# Side-chain requirements for a minibinder against a TIGR04076 family protein

The site on this TIGR04076 family protein poses a mixed chemical problem. Prolines, alanines, valines and a few aromatic rings offer nonpolar surface, but they lie among charged side chains and backbone polar groups. A binder has to cover the former while accommodating the latter.

Target sequence: MSGAGSAEGAGRHGGDVTELADLRIVVDRIEGRSVCGMSPGDWCEVTHSSRLRIPDGGHFCLYALAAALPLIPAKQRALDPGDWLAQDAEVACPDPEERLVMRIERTGTRRLPTEDLT

Starting binder, 68 residues: SNEYLTLDEAIKVAVEYFKEQGEYSEKAEEMARLMLENFFENNKVKSIPRYYAIHFAEVVILAQEKFQ

The predicted pose of the binder on its target:
Amino acid sequence: MSGAGSAEGAGRHGGDVTELADLRIVVDRIEGRSVCGMSPGDWCEVTHSSRLRIPDGGHFCLYALAAALPLIPAKQRALDPGDWLAQDAEVACPDPEERLVMRIERTGTRRLPTEDLT
Amino acid sequence: SNEYLTLDEAIKVAVEYFKEQGEYSEKAEEMARLMLENFFENNKVKSIPRYYAIHFAEVVILAQEKFQ
């Protein structure tokens, strides 16, 4: 019931919202010898556009993450249902001895103020 | 750009990138081929954006510098 003060002057497209998918990058399989200390089922997560999270006490190989990077922005956007990126995408690590393959899952969507995105 | 590449084209782009960077080797080509073949087969795609092929080549270069 309190009156609102002037809200003028923000000016930053204050109502604009962008809807982005949260992603989980999961080690799907390792068909060779792991050299990065990861196991199938290990994961990292990207939320809020760019926040990378790893389970407490866990790790995720930097080069495995680097291999997945080009799909992250592409899978975060709104996608037509027929787009192959709407499905779980798979990316192999570059090490032929390890033969590690990750799956990148869209785990849900999140509404974010557009001005908070980089 | 928005150029889309078939598997063979993506491999050629990666190899050309290695040569432009002075990083070509048969091993680097093998690593990029593994990533690209897996990508096309497991995702059931017929083409990918050019920048994916370039990025995969860059990851190979970085991996070789860090792991020998």
């Amino acid at each position: 019931m309190s009156g609102a003060g002037s809200a003028e002057g923000a000016g930053r497209h204050g109502g604009d919202v962008t809807e982005l998918a949260d992603l989980r990058i999961v080690v799907d399989r390792i068909e060779g010898r792991s050299v990065c200390g990861m196991s199938p089922g290990d994961w990292c997560e990207v939320t809020h556009s760019s926040r990378l999270r790893i389970p407490d006490g866990g790790h995720f190989c930097l080069y495995a993450l680097a291999a997945a990077l080009p799909l992250i922005p592409a899978k975060q956007r709104a996608l037509d249902p027929g787009d192959w990126l709407a499905q779980d995408a798979e990316v192999a690590c570059p090490d032929p001895e390890e033969r590690l393959v990750m799956r990148i899952e869209r785990t849900g969507t999140r509404r974010l103020p557009t001005e908070d995105l980089t | 750009s928005n150029e889309y590449l078939t598997l063979d084209e993506a491999i050629k782009v990666a190899v050309e990138y290695f040569k432009e960077q002075g990083e070509y080797s048969e091993k680097a080509e093998e690593m990029a081929r593994l990533m690209l073949e897996n990508f096309f087969e497991n995702n059931k795609v017929k083409s990918i954006p050019r920048y994916y092929a370039i990025h995969f080549a860059e990851v190979v270069i970085l991996a070789q510098e860090k792991f020998q």

All structures here are computed, and each binding change reflects how a structure prediction model rates the mutant's interface, not a measurement. Every mutant is made from, and compared with, the best design so far, called the parent sequence. Mutations always refer to the binder.

At the start, binder helix 2 runs from the target loop holding P94 and P96 to the strand holding E90 and A92. Binder helix 3 lies against the target helix carrying Y63, A66, A67 and P70.

## The target's proline loop and adjoining surfaces

L34W, in helix 2, is predicted to boost binding. The leucine touches only target P96, whereas the tryptophan covers target A92, P94, P96, R99 and V101 and hydrogen-bonds to the backbone of C93. An indole probably suits this loop because it combines a broad nonpolar face with an NH donor. Binder N42 also gains a hydrogen bond to target R29. The mutant becomes the parent sequence.

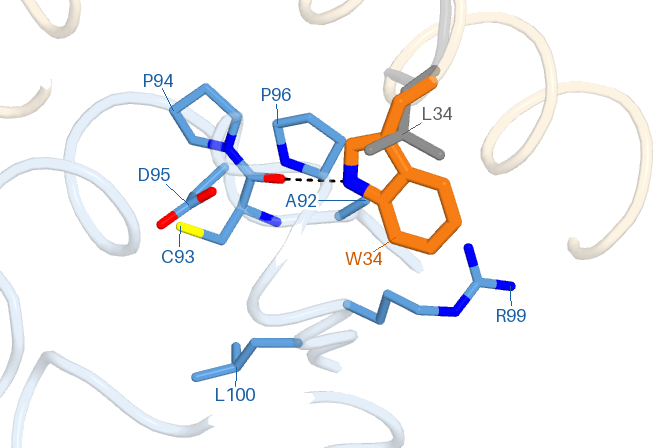
L34W beside target A92, C93, P94, P96 and R99, with the old side chain in gray, the new one in orange and target residues in blue. Dashes in these pictures mark polar contacts in a single prediction; some don't hold up in repeat predictions, and the text doesn't count them.

With P49V and A63S together, the binder is expected to be far weaker. In the parent sequence, loop residue P49 rests on target W84, and A63 in helix 3 meets target Y63 and P94. The mutant cannot be placed reliably on the target. A loosened loop or a hydroxyl in a nonpolar contact could be responsible, and both mutations are discarded.

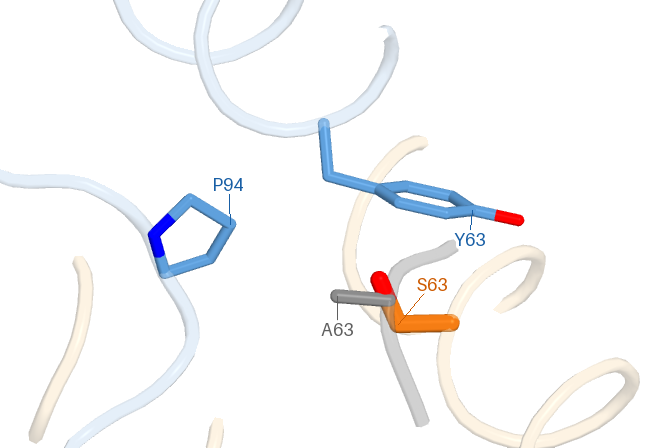
A63S with target Y63 and P94.

The helix 3 mutation H55Q is expected to give a stronger binder. Histidine and glutamine both lie against target P70, so the contacts do not explain the gain. Q55 is carried forward.

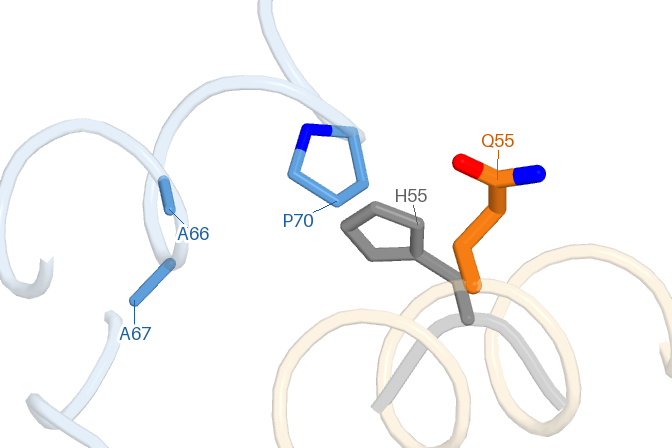
H55Q with target A66, A67 and P70.

N38V, in helix 2, leaves predicted binding about the same. The valine keeps the asparagine's contact with target A92 and adds V101, but the hydrogen bond from binder N42 to target R29 disappears. Added packing may offset the lost polar contact, and N38 stays.

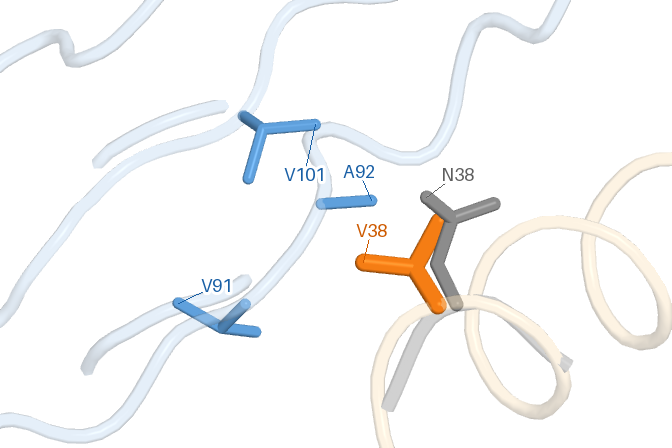
N38V with target V91, A92 and V101.

## The acidic patch and the binder's helix ends

For K27R, also in helix 2, the prediction is essentially unchanged. The lysine only grazes target P96, while the arginine packs against it and forms salt bridges with target D95 and E97. However, binder E30 now sits close to target E97, and repulsion between these acids may cancel the benefit. The mutation is not kept.

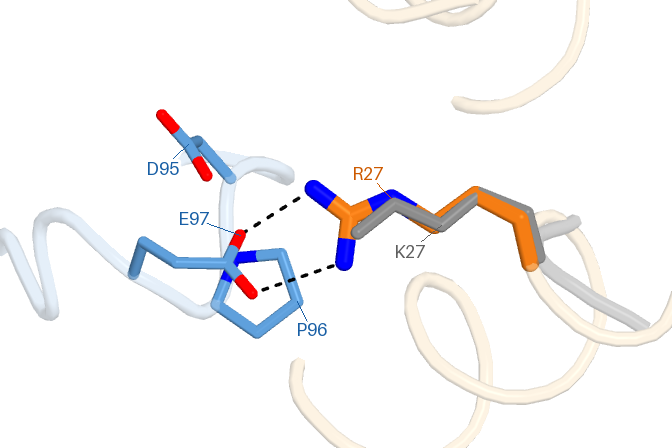
K27R with target D95, P96 and E97.

Combining K27R with V45P, Q55H and F56Q is predicted to boost binding. R27 again pairs with target D95 and E97, with binder E30 still near E97. In the loop, P45 touches target W84 more lightly than valine does, while binder Y4 gains contact with that ring. The restored H55 stays on target P70. Position 56 in helix 3 trades phenylalanine's packing on target P70 and V91 for a glutamine hydrogen bond to the backbone of A67.

Because K27R alone is neutral and H55Q is favorable earlier, the gain may come from V45P, F56Q or the combination, but no mutant separates them. All four mutations enter the parent sequence.

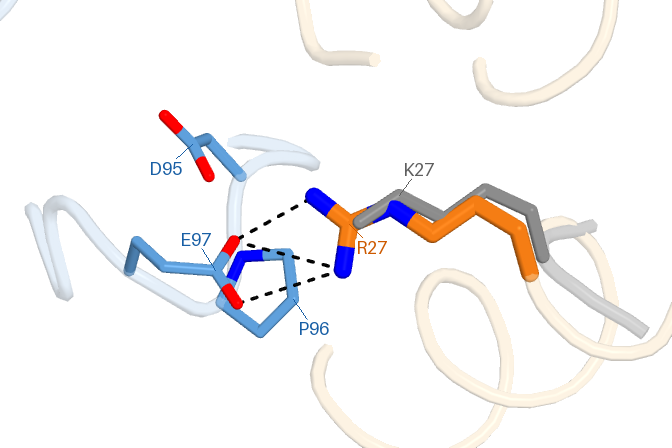
K27R, as part of the combined mutant, with target D95, P96 and E97.

E23M is predicted to diminish binding sharply. Binder E23 lies in the loop before helix 2 and has no stable contact with the target, yet the mutant has no dependable bound arrangement. The contacts offer no explanation, though an effect on the loop's shape is possible. E23 is retained.

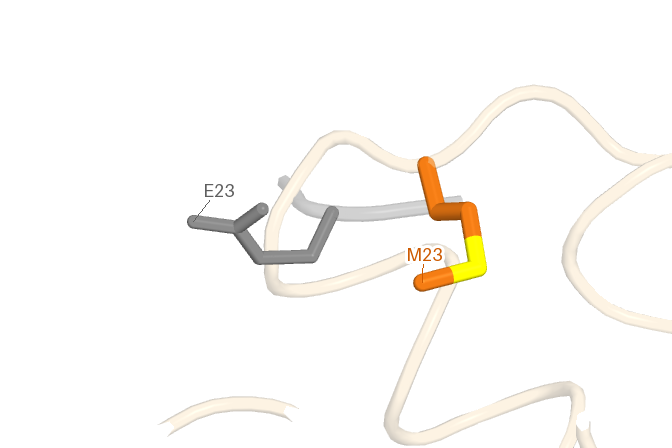
E23M, with the mutant laid onto the earlier design's pose.

V60A, in helix 3, makes little difference to expected binding. Neither side chain holds a contact with the target, and neighboring binder V59 loses its contact with target A67 at no apparent cost. The parent sequence keeps V60.

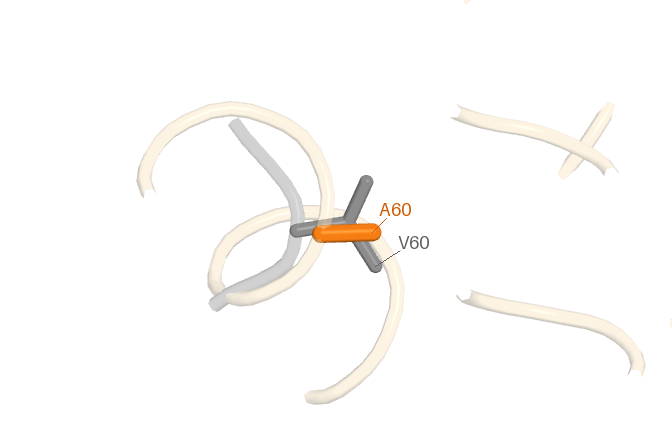
V60A, with no target residue close enough to be drawn.

The N42D mutant, altered near the end of helix 2, is expected to be a much weaker binder. The asparagine packs against and hydrogen-bonds to target E90, whereas the aspartate makes no lasting contact. Replacing an amide donor with a carboxylate probably turns attraction to this glutamate into repulsion. Binder N43 also loses its hydrogen bond to the E90 backbone, and R27 its salt bridge to target D95. N42 remains.

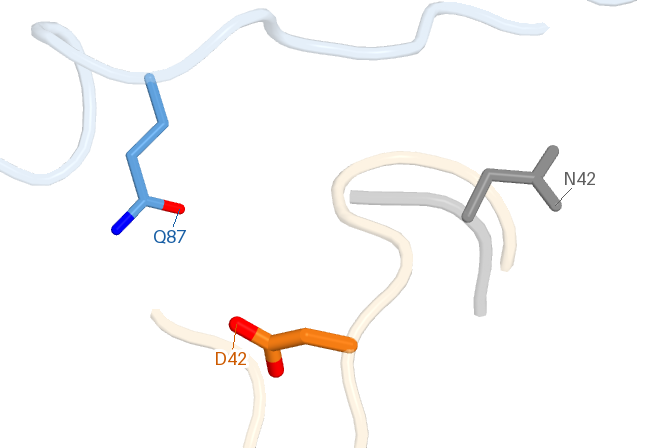
N42D near target Q87, with the old binder laid onto the new pose.

## The surface around target W84 and binder helix 3

Y52D, in helix 3, is predicted to diminish binding. The tyrosine spans target P70, L71 and W84, while the aspartate scarcely reaches P70. A short, charged side chain is likely a poor cover for this nonpolar patch. Binder Y4, I48 and P49 also leave target W84, although N43 and P45 settle against it. The mutation is dropped.

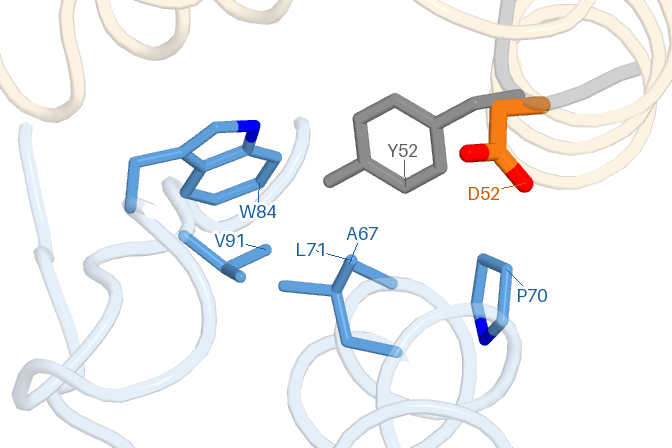
Y52D with target A67, P70, L71, W84 and V91.

Y51S and I54L, both in helix 3, together yield what is expected to be a stronger binder. Y51 only brushes target W84, and S51, I54 and L54 have no persistent target contact. Binder F39 regains contact with target L71, and N43 and P45 replace Y4, I48 and P49 against target W84. The same exchange at W84 accompanies Y52D, so it cannot by itself explain the gain. The effect may be indirect and cannot be assigned to either mutation. Both join the parent sequence.

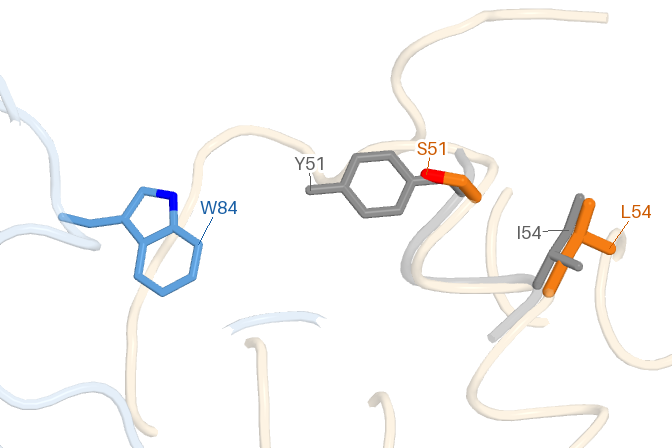
Y51S and I54L with target W84.

The pair E3Y and F18A is predicted to diminish binding greatly. Neither position, in the N-terminal loop and helix 1 respectively, holds a target contact before or after. Even so, binder N38 loses target A92 and N42 loses target E90, while Y4 gains a hydrogen bond to target W84. Removing a phenylalanine might disturb the binder's own packing, but the two mutations are not tested separately. Neither is kept.

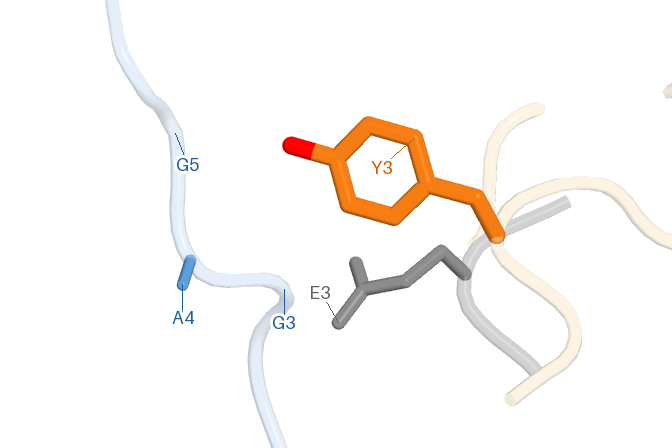
E3Y near target G3, A4 and G5, with the old binder laid onto the new pose.

Expected binding holds about steady with L62W in helix 3. The leucine hardly meets target Y63, and the tryptophan packs against both target Y63 and A66. Extra contact here brings no evident benefit, so binder L62 stays.

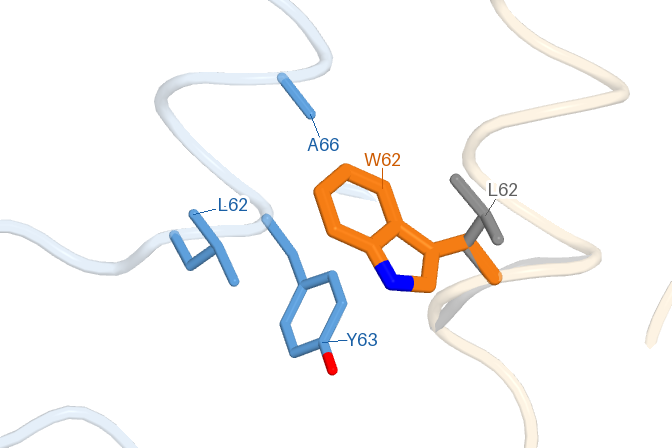
Binder L62W with target L62, Y63 and A66.

N43Y, at the end of helix 2, is expected to make a far weaker binder. The asparagine rests on target W84 and hydrogen-bonds to the backbone of E90. The tyrosine instead bonds to the backbones of target W84 and L85 and packs on W84, Q87 and A89. These added contacts apparently cannot replace a compact amide's bond to the target strand. N43 is retained.

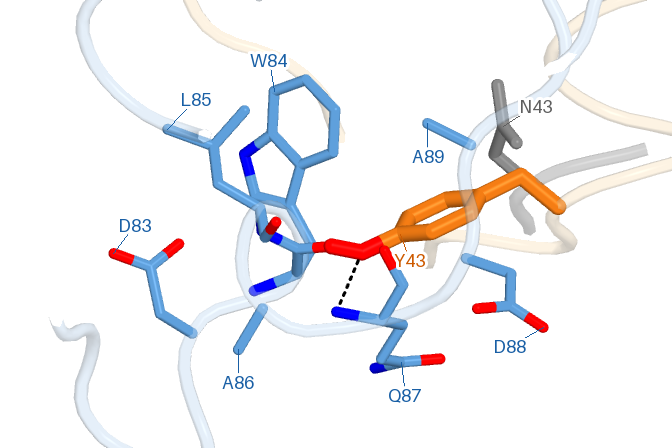
N43Y with the target segment from D83 to A89, including W84 and L85.

## The two helical faces of the binder

Pairing E23M with V60A is predicted to diminish binding severely. M23 stays clear of the target and A60 now touches target P94. Meanwhile, binder R27 loses its salt bridge to target D95, and both R27 and E30 come off target P96. Since V60A is neutral in an earlier parent sequence, E23M is the likelier cause. The pair is rejected.

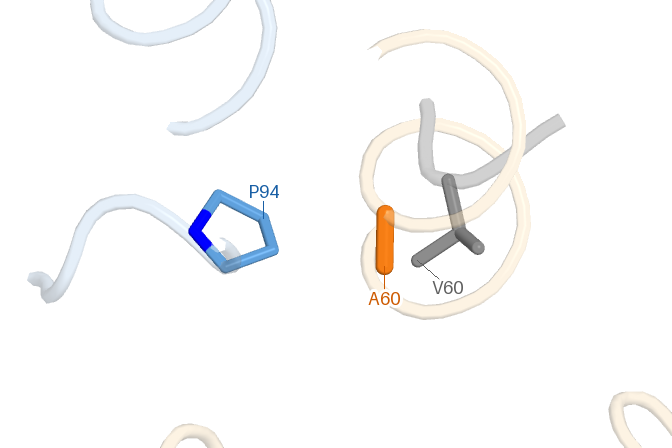
V60A with target P94.

A mutant carrying R27H, F39Y, H55V and V59I is expected to be a weaker binder. In helix 2, H27 keeps target P96 but lacks arginine's salt bridges, and Y39 keeps target W84 but loses L71. In helix 3, V55 stays on target P70 without histidine's hydrogen bond to the A66 backbone. I59 keeps target P94 and exchanges A66 for A67 and P70. The lost polar contacts may contribute, but no single mutation can be blamed, and none is carried forward.

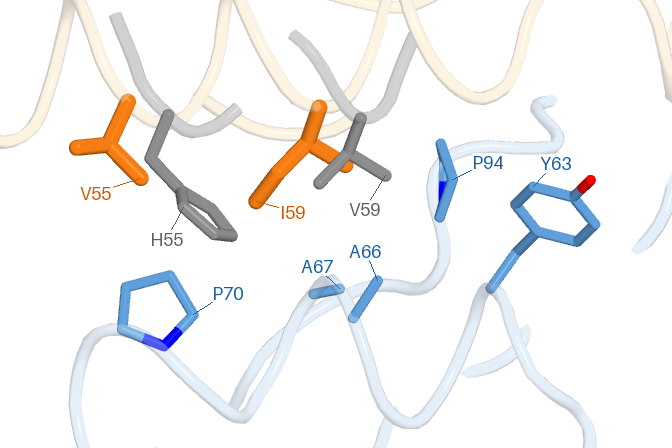
V59I and H55V with target Y63, A66, A67, P70 and P94.

Introducing W34A, N42H, L54I and A63I at once is predicted to diminish binding drastically. No trustworthy bound structure emerges. The mutant gives up the indole that covers the target's proline loop and the amide that bonds to target E90. It also enlarges binder A63 against target Y63 and P94, and reverts the noncontacting position 54. Loss of W34 is a plausible contributor given the L34W result, but is not isolated. The parent sequence stands.

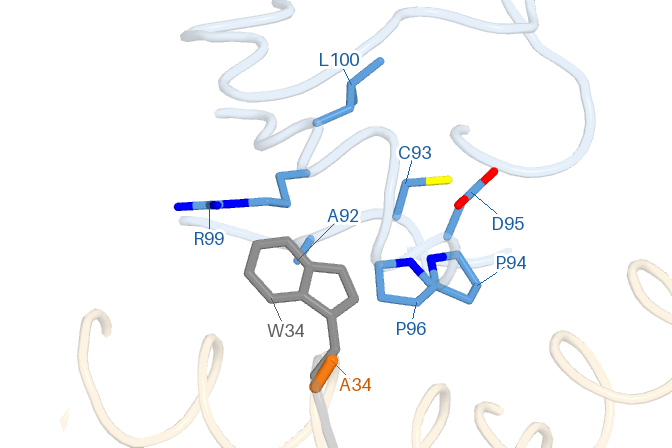
W34A with target A92, C93, P94, P96 and R99.

With E23M and N38V, the binder is expected to be much weaker. V38 again adds target V101 to its A92 contact, and M23 makes no stable contact. As in the other E23M pair, binder R27 loses target D95 and P96, and E30 loses P96. N38V is neutral in an earlier parent sequence, which points again to E23M, perhaps through a shift at the start of helix 2. Neither mutation is adopted.

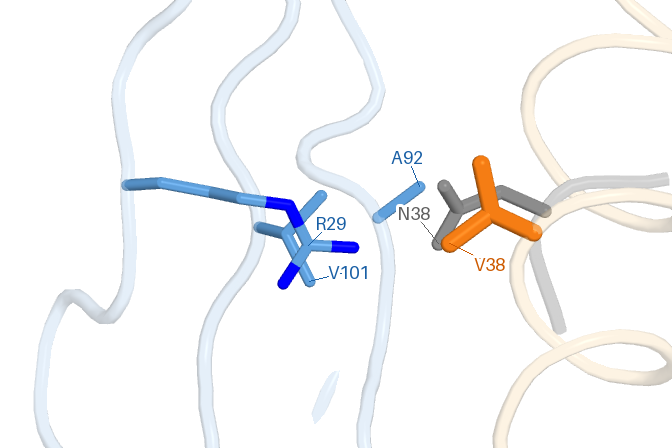
N38V with target R29, A92 and V101.

H55Y with Q56H is predicted to diminish binding. Y55 preserves the hydrogen bond to the target A66 backbone and the contact with P70, and adds packing on A66. H56 loses glutamine's bond to the target A67 backbone, and binder F39 loses target L71. The contacts suggest position 56 as the cause without proving it. Both mutations are set aside.

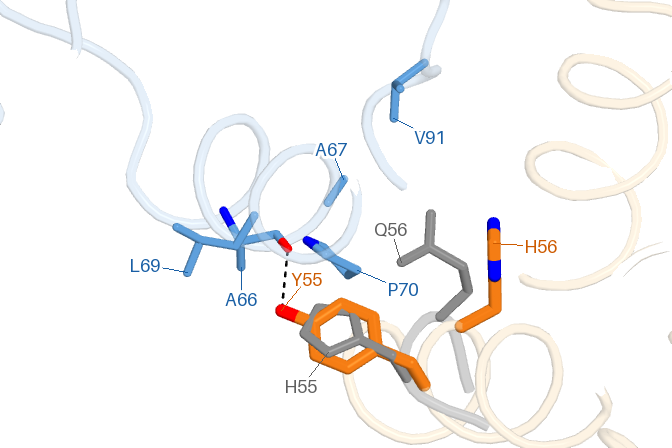
H55Y and Q56H with target A66, A67, L69, P70 and V91.

## The complete interface

The best design is the parent sequence established by Y51S and I54L. It differs from the start by K27R, L34W, V45P, Y51S, I54L and F56Q. It is expected to be a far stronger binder than the starting design, and its interface is predicted with confidence.

Final sequence: SNEYLTLDEAIKVAVEYFKEQGEYSERAEEMARWMLENFFENNKPKSIPRSYALHQAEVVILAQEKFQ

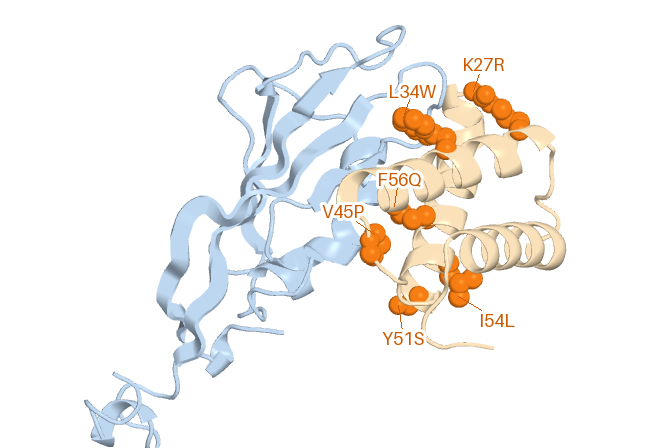
The final complex, with the target in pale blue, the binder in pale orange and side chains that differ from the start as orange spheres.

The predictions favor tryptophan at binder position 34, covering the target's proline loop and bonding to the C93 backbone. They also favor asparagines at 42 and 43, engaging target E90, and tyrosine at 52, over target P70 and L71. Binder M31, M35, V59 and A63 complete the nonpolar cover of target P94, while F39 spans target L71 and W84.

Evidence is less direct for arginine at binder position 27, facing target D95 and E97, and glutamine at 56, bonding to the target A67 backbone. The same holds for P45, S51 and L54, since all five succeed only in combinations. Position 55 accepts histidine or glutamine, depending on the surrounding sequence.

The predictions disfavor aspartate at binder positions 42 and 52, tyrosine at 43, and methionine in place of E23, even though that residue lies off the interface. Extra nonpolar contact at 38 or 62 brings no computed gain. Overall, they favor aromatic cover on the target's proline-bearing patches and compact, neutral hydrogen-bond donors beside E90.